# Tuning an antibody Fv against a MarR family regulator

The starting design is an antibody Fv modelled against a MarR family transcriptional regulator from Martelella. Every structure and outcome here is computed, with the effects of mutations judged from interface scores and not in the laboratory.

Target: MSAAAVTLFDKPAVAAPRSALTAAQREALRHVHTYRRHRNTLTGGWYLGPKFFKRATIAALVREGLVRREKNTIAGKDYRLELTMAGIMALEKLEKPDAR

Starting design: VH: QVQLQQSGTELMRPGASVKISCKAFGYTLTDYPMNWMKQRPGQGLDWIGYIDFEDGYTTNNRKFKGKATLTVDRSSSTAYMELSSLTSEDSAVYYCARGRLVLRQLDYWGQGTLVTVSA VL: DIVLTQSPTYLAVSLGQRATISCRASESLNDIQMLYMHWYQQKPGQPPKLLIYRFSVLYSGIPARFSGSGSRTDFTLTINPVETDDVATYYCQQGKKYLITFGSGTKLEIK

Here is the predicted structure of the unmutated complex.
């Protein structure tokens, strides 16, 4: 029995992010992209720019393969968050079309 | 239709400050950051920075740190750029442009604002 | 910061011929970074106008005679055939997640 390969791009969170992600998760995804300043807190939540997101919200984005932690090899530095290619594709699908 | 209208020509003395406006029409402002560019006569484009309409978050080119200050007024749908301590090097056309959030392409541009600083 | 060097600075092309404009990045771009490559047209006295985004995708309303291609460090805007309306200066743009830089520009003229 061979394992079925599931590509990151076939996941519901990438194919249909508006319905597959909660509002908090969609907002966090945008904030990871938009703001340079990320700060991890003692409870495991994150400030992404001016707004706080719970650990569970960020963990879900990591679990879905939309966000990864970028480790800084310099001692004492916090991790940063980065969009994966899947995260960029998902966020682009969430971007509103122009009003016409 | 999407449109960006900038304030008119500014004739300035060295050492002064100037504030340029960019009024946005025809779209939801909080969906798209506003970008600012500088173009000296006969030269290329320099990106100054961008600002988020929702919370006023900015990212500036290091080249313009301390020179350009970006703000927004959501109630009037207007973005502002203030240039401080003007010198002749600040004489240029300044553009605002709407940026797509994800890939940063600049899909709609204002008409430009000429700033001239007399030496 | 990524520096974008365009060549040639000036390009004179006969009507109906092909124009090829190059944009070279100072470092190799990965697949994500390549998506941030865009092209603009600027006619005298006008603001720039978006032509191509994601290095190869035509923006809405742009004629099919414009095309973009490239990978890694080397990106190309092609105009074929060149028409009188194409007299302009062309800029490439690269935007890392937080920073935008523009190429040096290429001025297209009709020979």
């Amino acid at each position: 029995m061979s394992a079925a390969a599931v590509t990151l791009f076939d996941k519901p969170a990438v194919a249909a992010p508006r319905s597959a992600l909660t509002a908090a998760q969609r907002e966090a995804l945008r904030h990871v992209h938009t703001y340079r300043r990320h700060r991890n807190t003692l409870t495991g939540g994150w400030y992404l720019g001016p707004k706080f997101f719970k650990r569970a919200t960020i963990a879900a984005l990591v679990r879905e393969g939309l966000v990864r932690r970028e480790k800084n090899t310099i001692a004492g530095k916090d991790y940063r968050l980065e969009l994966t290619m899947a995260g960029i594709m998902a966020l682009e699908k969430l971007e509103k079309p122009d009003a016409r | 239709q999407v449109q960006l209208q900038q304030s008119g020509t500014e004739l300035m003395r060295p050492g002064a400050s100037v504030k340029i406006s960019c009024k946005a029409f025809g779209y939801t402002l909080t969906d798209y950051p506003m970008n600012w560019m500088k173009q000296r006569p006969g030269q290329g484009l320099d990106w100054i920075g961008y600002i988020d309409f929702e919370d006023g978050y900015t990212t500036n080119n290091r080249k313009f740190k301390g020179k350009a200050t970006l703000t927004v007024d959501r109630s009037s749908s207007t973005a502002y750029m203030e240039l401080s301590s003007l010198t002749s090097e600040d004489s240029a056309v300044y553009y605002c442009a709407r940026g797509r959030l994800v890939l940063r392409q600049l899909d709609y541009w204002g008409q430009g604002t000429l700033v001239t600083v007399s030496a | 910061d990524i520096v974008l060097t365009q060549s040639p600075t000036y390009l004179a092309v006969s009507l109906g011929q092909r124009a090829t404009i190059s944009c070279r990045a100072s470092e190799s771009l990965n697949d994500i970074q390549m998506l941030y490559m865009h092209w603009y047209q600027q006619k005298p006295g006008q603001p720039p106008k978006l032509l191509i985004y994601r290095f190869s995708v035509l923006y809405s309303g742009i004629p099919a005679r414009f095309s973009g291609s490239g990978s890694r460090t080397d990106f190309t805007l092609t105009i074929n055939p060149v028409e009188t309306d194409d007299v302009a200066t062309y800029y490439c743009q690269q935007g890392k997640k937080y920073l935008i830089t523009f190429g040096s520009g290429t001025k297209l003229e009709i020979k």

Residues are numbered sequentially along each chain, and binder residues are marked heavy or light. The heavy CDR3 loop lies against the target's helices: heavy Val102 packs on target Leu91, Glu92 and Glu95, while heavy Arg100 forms salt bridges with target Glu95 and Asp98. Heavy Asp55, heavy Tyr57 and light Tyr98 gather around Tyr35 in a target loop. Light Ile32 and Leu35 cover target Met85, and light Arg54 and Lys97 pair with target Glu92 and Glu82, respectively. Each design is built on and compared with the best so far, called the working design.

1. Heavy Leu103 to Glu with light Tyr36 to Ile is strongly disfavored by the calculation. The leucine rested on target Glu92, and the tyrosine only grazed target His33 and Ile88. The variant cannot be placed with confidence, so its contacts are unknown. Putting a carboxylate beside Glu92 could cause repulsion, though either mutation may be responsible.

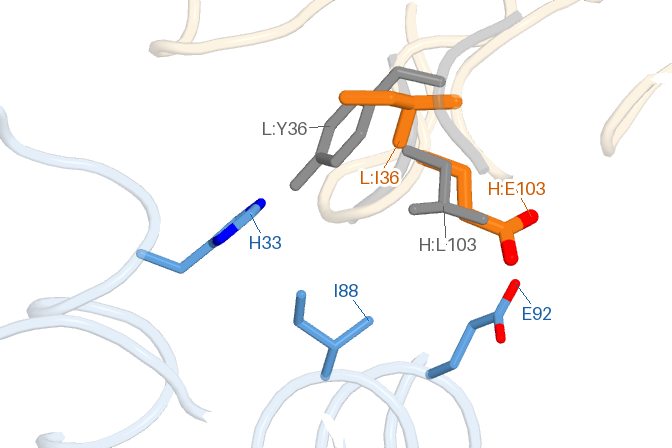
Heavy Leu103 to Glu and light Tyr36 to Ile, laid onto the earlier pose near target His33, Ile88 and Glu92, with old side chains gray, new ones orange and target residues blue. Only one of the repeated predictions is pictured each time, with dashes for its possible hydrogen bonds; some don't hold up in repeat predictions, and the text doesn't count them.

2. With heavy Arg100 to His and heavy Leu101 to Asn, predicted affinity is much lower. No reliable pose emerges. Histidine is shorter than arginine and mostly neutral, so it probably cannot keep the salt bridges to target Glu95 and Asp98. Asparagine also offers less nonpolar surface than the leucine that lay against target Arg30.

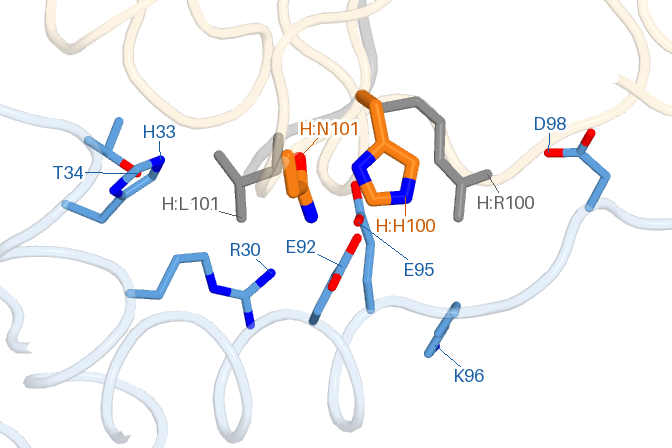
Heavy Arg100 to His and Leu101 to Asn, laid onto the earlier pose near target Arg30, Glu95 and Asp98.

3. Heavy Tyr57 to Glu and heavy Arg104 to Gly leave the score about level. Packing on target Tyr35 fades to a slight touch, and the glycine gives up the arginine's marginal contact with target His33 and Thr34. Light Lys97 gains a hydrogen bond to the backbone of target Thr34, perhaps offsetting these losses. The starting design remains the working design.

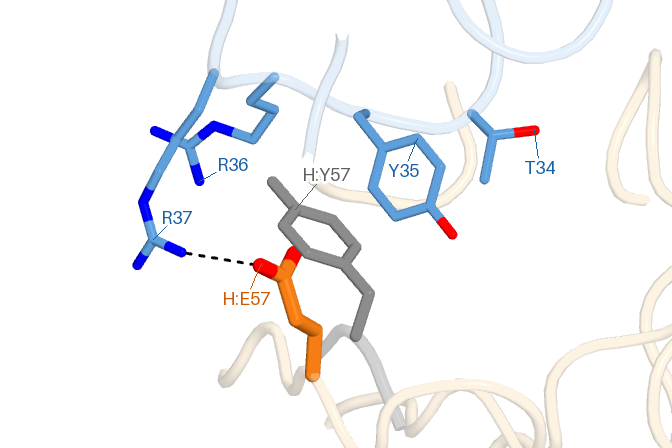
Heavy Tyr57 to Glu beside target Thr34, Tyr35, Arg36 and Arg37.

4. The design carrying light Leu35 to Ile and light Leu99 to Ser is far inferior by the score. Light Leu35 packed on target Met85, whereas light Leu99 hardly reached target Arg36. Isoleucine branches closer to the backbone and may fit the methionine poorly, but without a dependable pose the cause stays open.

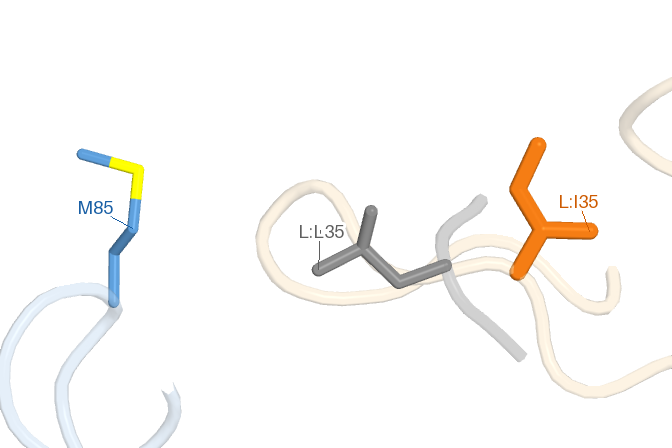
Light Leu35 to Ile beside target Met85.

5. Heavy Asp31 to Tyr together with light Leu99 to Glu is favored by the calculation. The aspartate scarcely met target Arg30 and Lys96, while the tyrosine packs on Lys96, plausibly because a ring suits lysine's long aliphatic stem. The glutamate still only brushes target Arg36. Elsewhere, heavy Val102 gains packing on target Ile88 as light Ile32 loses it, and heavy Asp55 stops packing on target Tyr35. Both mutations enter the working design, with the credit unresolved.

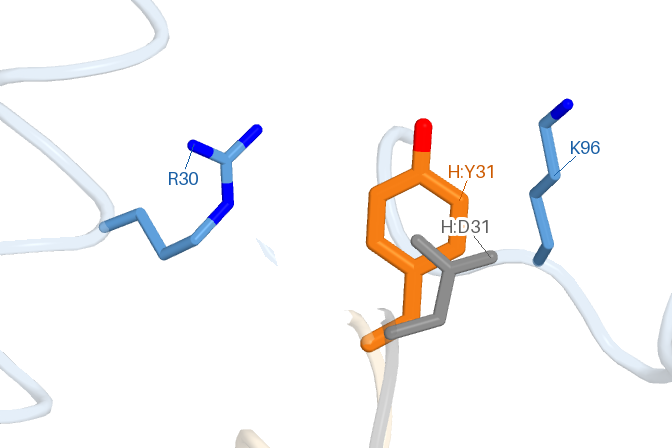
Heavy Asp31 to Tyr beside target Arg30 and Lys96.

6. Predicted affinity is higher with heavy Asp52 to Tyr and light Tyr36 to Ala. An aspartate that barely reached target Tyr35 gives way to a ring packed on target Thr34. The alanine makes no lasting contact, but light Ile32 regains target Ile88, while heavy Val102 loses a backbone hydrogen bond to target Glu95. Covering the target loop with a less polar side chain may be what helps. Both mutations are kept.

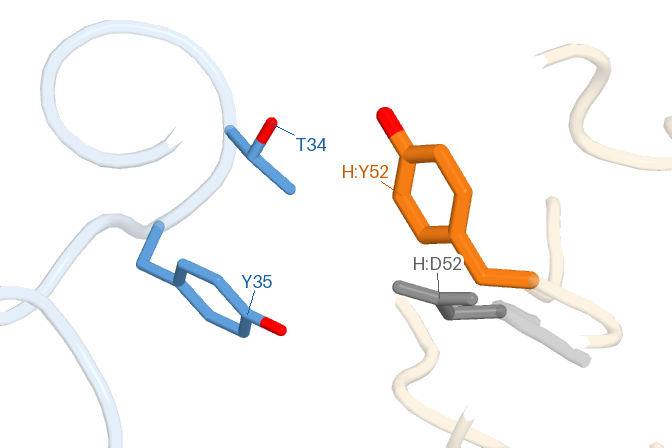
Heavy Asp52 to Tyr beside target Thr34 and Tyr35.

7. Heavy Tyr52 to Ile plus heavy Tyr57 to Trp gives a design superior by the score. The isoleucine packs on target Tyr35 as well as Thr34. Heavy Tyr57 had packed on target Tyr35 and bonded to the Arg36 backbone; tryptophan gives up that bond but spreads across target Tyr35, Arg37, Gly49 and Pro50. Heavy Tyr50 and Arg104 gain hydrogen bonds to the backbone of target Thr34 and His33, respectively. A closer fit around the whole loop is the likely explanation, and this becomes the working design.

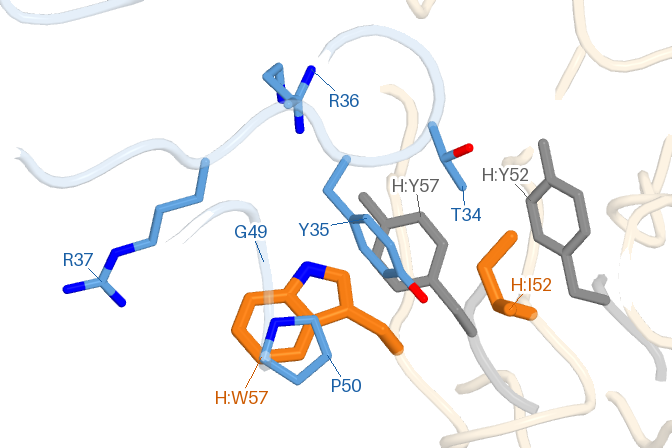
Heavy Tyr52 to Ile and Tyr57 to Trp among target Thr34, Tyr35, Arg37, Gly49 and Pro50.

8. Light Ala36 to Phe and light Tyr98 to His leave predicted affinity essentially unchanged. In the working design, light Tyr98 packs along target His33 through Arg36 and hydrogen-bonds to His38 and the Val32 backbone. Histidine packs on only Tyr35 and Arg36 and bonds to the His33 backbone. The phenylalanine adds packing on target His33, which may compensate. Neither mutation is retained.

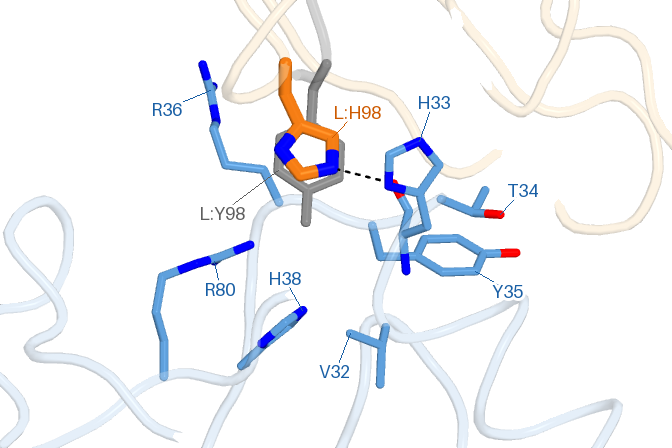
Light Tyr98 to His beside target Val32 through Arg36 and His38.

9. Pairing light Asp31 to Glu with light Tyr98 to His is disfavored by the calculation. The longer acid packs on target Met85, which the aspartate only skimmed. Histidine again covers just target Tyr35 and Arg36, this time bonding to the Thr34 backbone. The comparison with design 8 suggests that histidine carries a cost that phenylalanine masked, although the glutamate could itself be unfavorable.

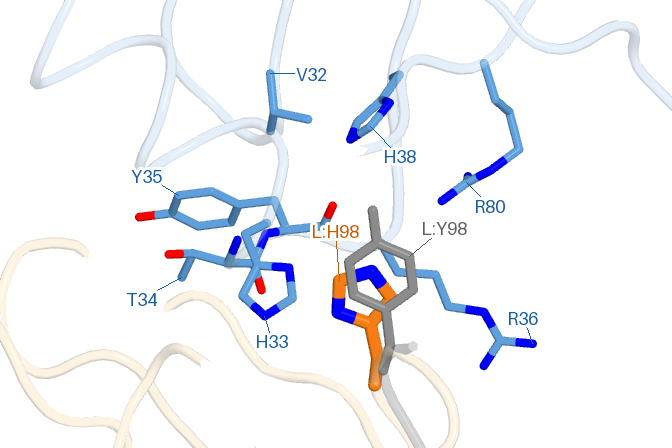
Light Tyr98 to His near target His33, Thr34, Tyr35 and Arg36.

10. Heavy Asp55 to Met and light Lys97 to Arg make predicted affinity much lower. Methionine loses the aspartate's hydrogen bond to target Tyr35 and its packing on Tyr35 and Pro50. The lysine bridged target Glu70 and Glu82; arginine keeps only Glu82 and, while bonding to the backbone of target Val32 and Leu81, approaches the like-charged Arg80. Three hydrogen bonds to target backbone vanish elsewhere, so preserving a charge evidently need not preserve the fit.

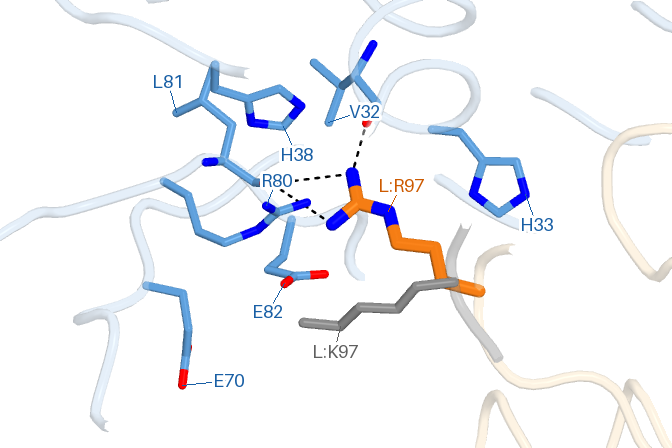
Light Lys97 to Arg among target Val32, Glu70, Arg80, Leu81 and Glu82.

11. With heavy Tyr50 to Leu and heavy Thr59 to Glu, the design is inferior by the score. Glutamate adds a salt bridge to the threonine's packing on target Arg36, but leucine has no hydroxyl to bond with the target Thr34 backbone. Heavy Arg104 and light Tyr98 also lose bonds to target backbone, and light Lys97 loses target Glu70. These losses appear to outweigh the new charge pairing.

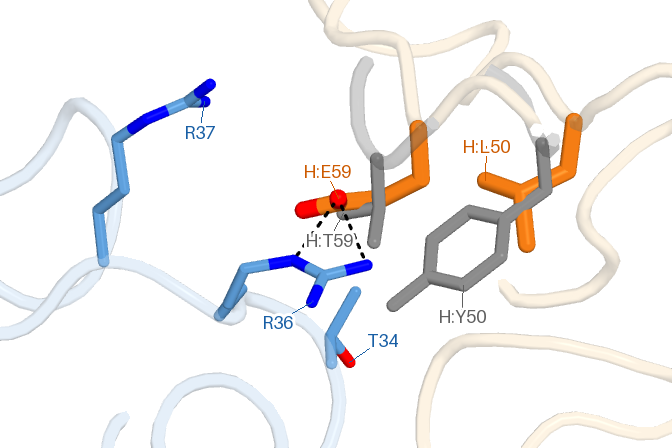
Heavy Tyr50 to Leu and Thr59 to Glu near target Thr34, Arg36 and Arg37.

12. The calculation strongly disfavors heavy Val102 to Tyr combined with light Tyr98 to Gln. The model finds no convincing pose. The valine nestled among target Ile88, Leu91, Glu92 and Glu95, where a tyrosine may be too bulky, and glutamine lacks the ring that lay along the target loop.

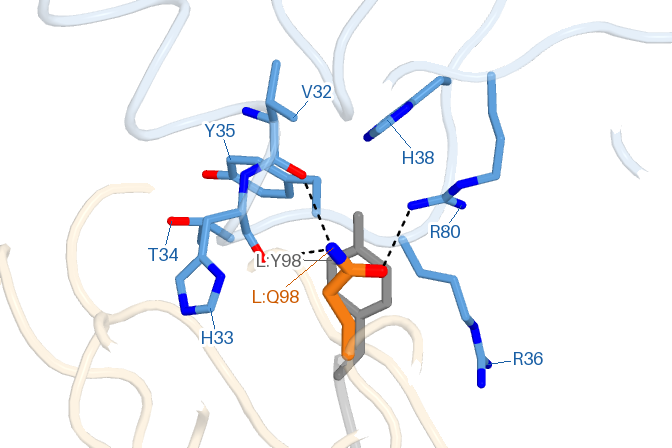
Light Tyr98 to Gln near target Val32 through Arg36 and His38.

13. Predicted affinity is far lower for heavy Trp57 to Tyr with light Tyr98 to Asn. The new tyrosine keeps all of tryptophan's packing partners and adds a bond to the target Arg37 backbone. Asparagine bonds to the backbone of target His33 and Thr34 but packs only on Arg36, and light Lys97 loses its bridge to target Glu82. The contacts point mainly to the missing ring at light 98.

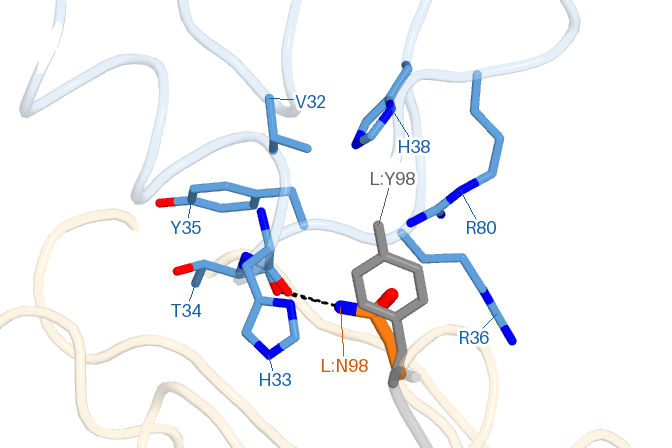
Light Tyr98 to Asn near target His33, Thr34, Tyr35 and Arg36.

14. Heavy Leu103 to Phe and heavy Arg104 to Lys prove inferior by the score. Phenylalanine packs on target Ile88 and Glu92, which the leucine only grazes in the working design. Lysine, however, loses arginine's hydrogen bond to the target His33 backbone, and light Tyr98 loses its hold on target His33 and His38. The added packing seems not to repay the disturbance.

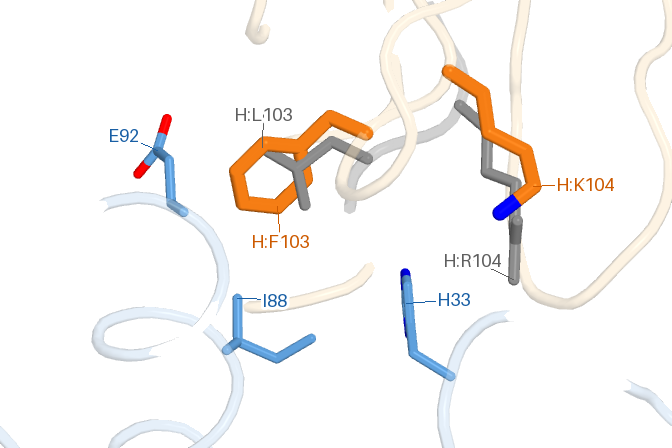
Heavy Leu103 to Phe and Arg104 to Lys near target His33, Ile88 and Glu92.

15. Combining heavy Trp57 to Glu with heavy Val102 to Asn makes predicted affinity lower. Glutamate trades tryptophan's broad packing for a salt bridge to target Arg37 and a bond to the Arg36 backbone. Asparagine keeps valine's backbone bonds and adds hydrogen bonds to target Glu92 and the Ile88 backbone, but packs only on Leu91. Polar groups must shed water to make such bonds, which may explain why they fail to replace the packing.

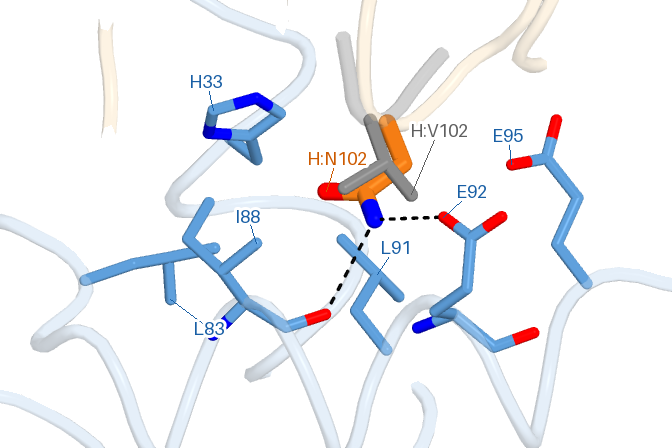
Heavy Val102 to Asn among target His33, Ile88, Leu91, Glu92 and Glu95.

16. Heavy Arg104 to Leu alongside light Tyr98 to Asn is heavily disfavored by the calculation. Leucine cannot supply arginine's bond to the target His33 backbone and makes no stable contact. Asparagine bonds to that backbone but retains none of tyrosine's packing. As in design 13, losing this ring accompanies a large drop.

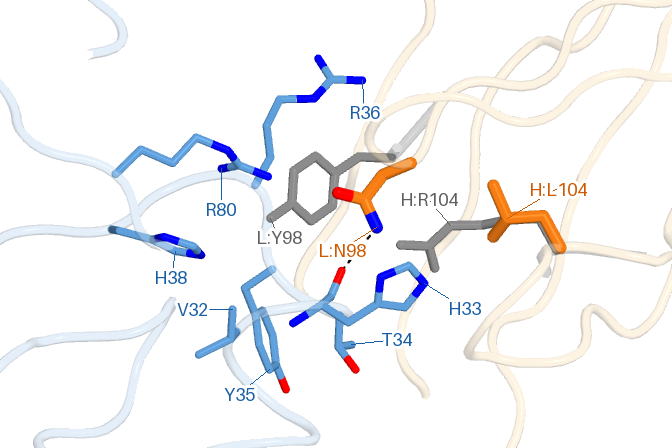
Heavy Arg104 to Leu and light Tyr98 to Asn near target Val32 through Arg36.

17. Heavy Tyr31 to Arg with heavy Arg104 to Leu is far inferior by the score. The tyrosine, which in the working design rests on target Arg30, gives way to a like charge that makes no persistent contact. Leucine again forfeits the bond to target His33. Replacing heavy Arg104 was tolerated in design 3, when it barely met the target, so any importance it has may depend on the closer fit acquired since.

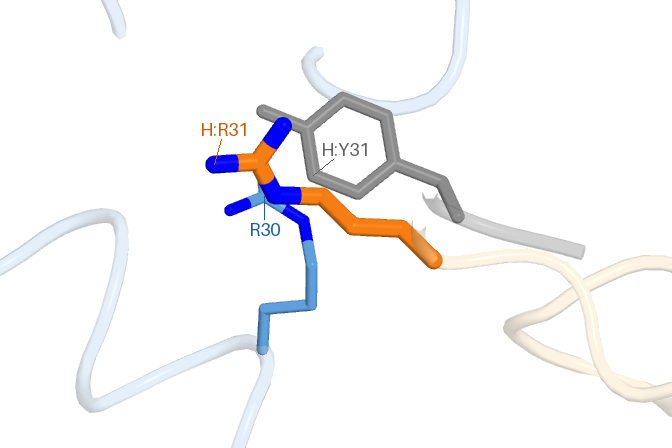
Heavy Tyr31 to Arg beside target Arg30.

18. For heavy Val102 to Gln and light Tyr98 to Asp, predicted affinity is much lower. The complex has no trustworthy pose. Both mutations put polar groups where a side chain packed against four target residues, and the loss of that packing is a plausible cause.

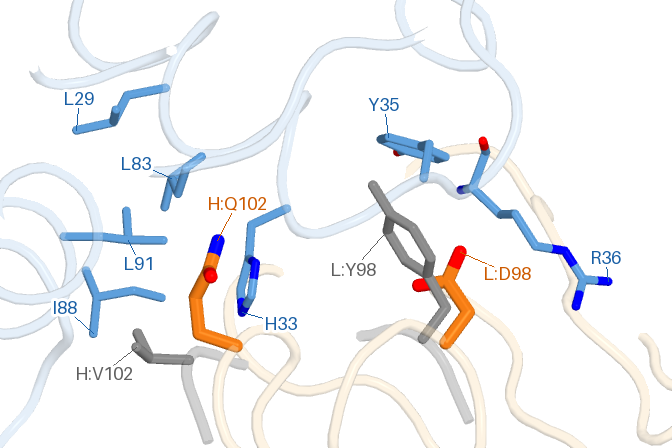
Heavy Val102 to Gln and light Tyr98 to Asp, laid onto the earlier pose near target His33, Tyr35, Arg36, Ile88 and Leu91.

The best overall is design 7, which is far superior to the start by the score and has a confidently predicted interface. It carries heavy Asp31 to Tyr, Asp52 to Ile and Tyr57 to Trp, with light Tyr36 to Ala and Leu99 to Glu. In this model, light Glu99 forms a salt bridge with target Arg36.

Final design: VH: QVQLQQSGTELMRPGASVKISCKAFGYTLTYYPMNWMKQRPGQGLDWIGYIIFEDGWTTNNRKFKGKATLTVDRSSSTAYMELSSLTSEDSAVYYCARGRLVLRQLDYWGQGTLVTVSA VL: DIVLTQSPTYLAVSLGQRATISCRASESLNDIQMLAMHWYQQKPGQPPKLLIYRFSVLYSGIPARFSGSGSRTDFTLTINPVETDDVATYYCQQGKKYEITFGSGTKLEIK

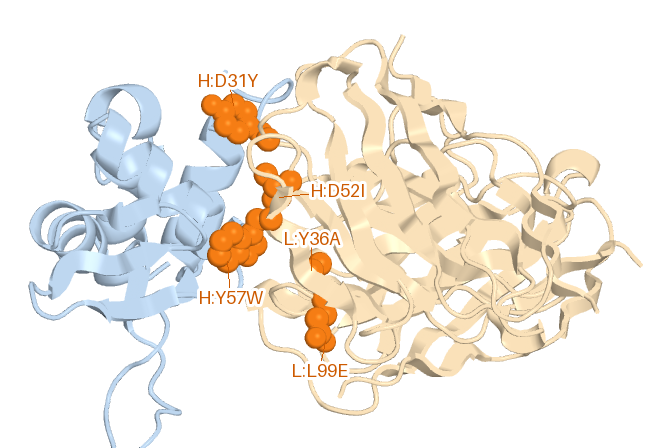
The whole final complex, with the target pale blue, the binder pale orange and side chains that differ from the start as orange spheres.

Because the mutations came in pairs, the lessons for individual positions are inferences. The predictions favor a binder that wraps the target stretch from His33 to Arg37 in rings and nonpolar side chains: tyrosine at light 98, isoleucine at heavy 52 and tryptophan at heavy 57. They favor securing that stretch with hydrogen bonds from heavy Tyr50, Asp55 and Arg104. The target helix bearing Met85, Ile88 and Leu91 appears to suit compact aliphatic partners, namely heavy Val102 and light Ile32 and Leu35, while heavy Tyr31 and Leu101 cover target Arg30.

Around this core, the predictions favor complementary charges: heavy Arg100 for target Glu95 and Asp98, light Lys97 for target Glu70 and Glu82, and light Arg54 for target Glu92. They argue against small polar replacements for light Tyr98, bulky or polar residues at heavy 102, and like charges beside target Arg30 or Glu92. They also discourage gaining a salt bridge at the expense of broad packing or an established hydrogen bond to the target's backbone.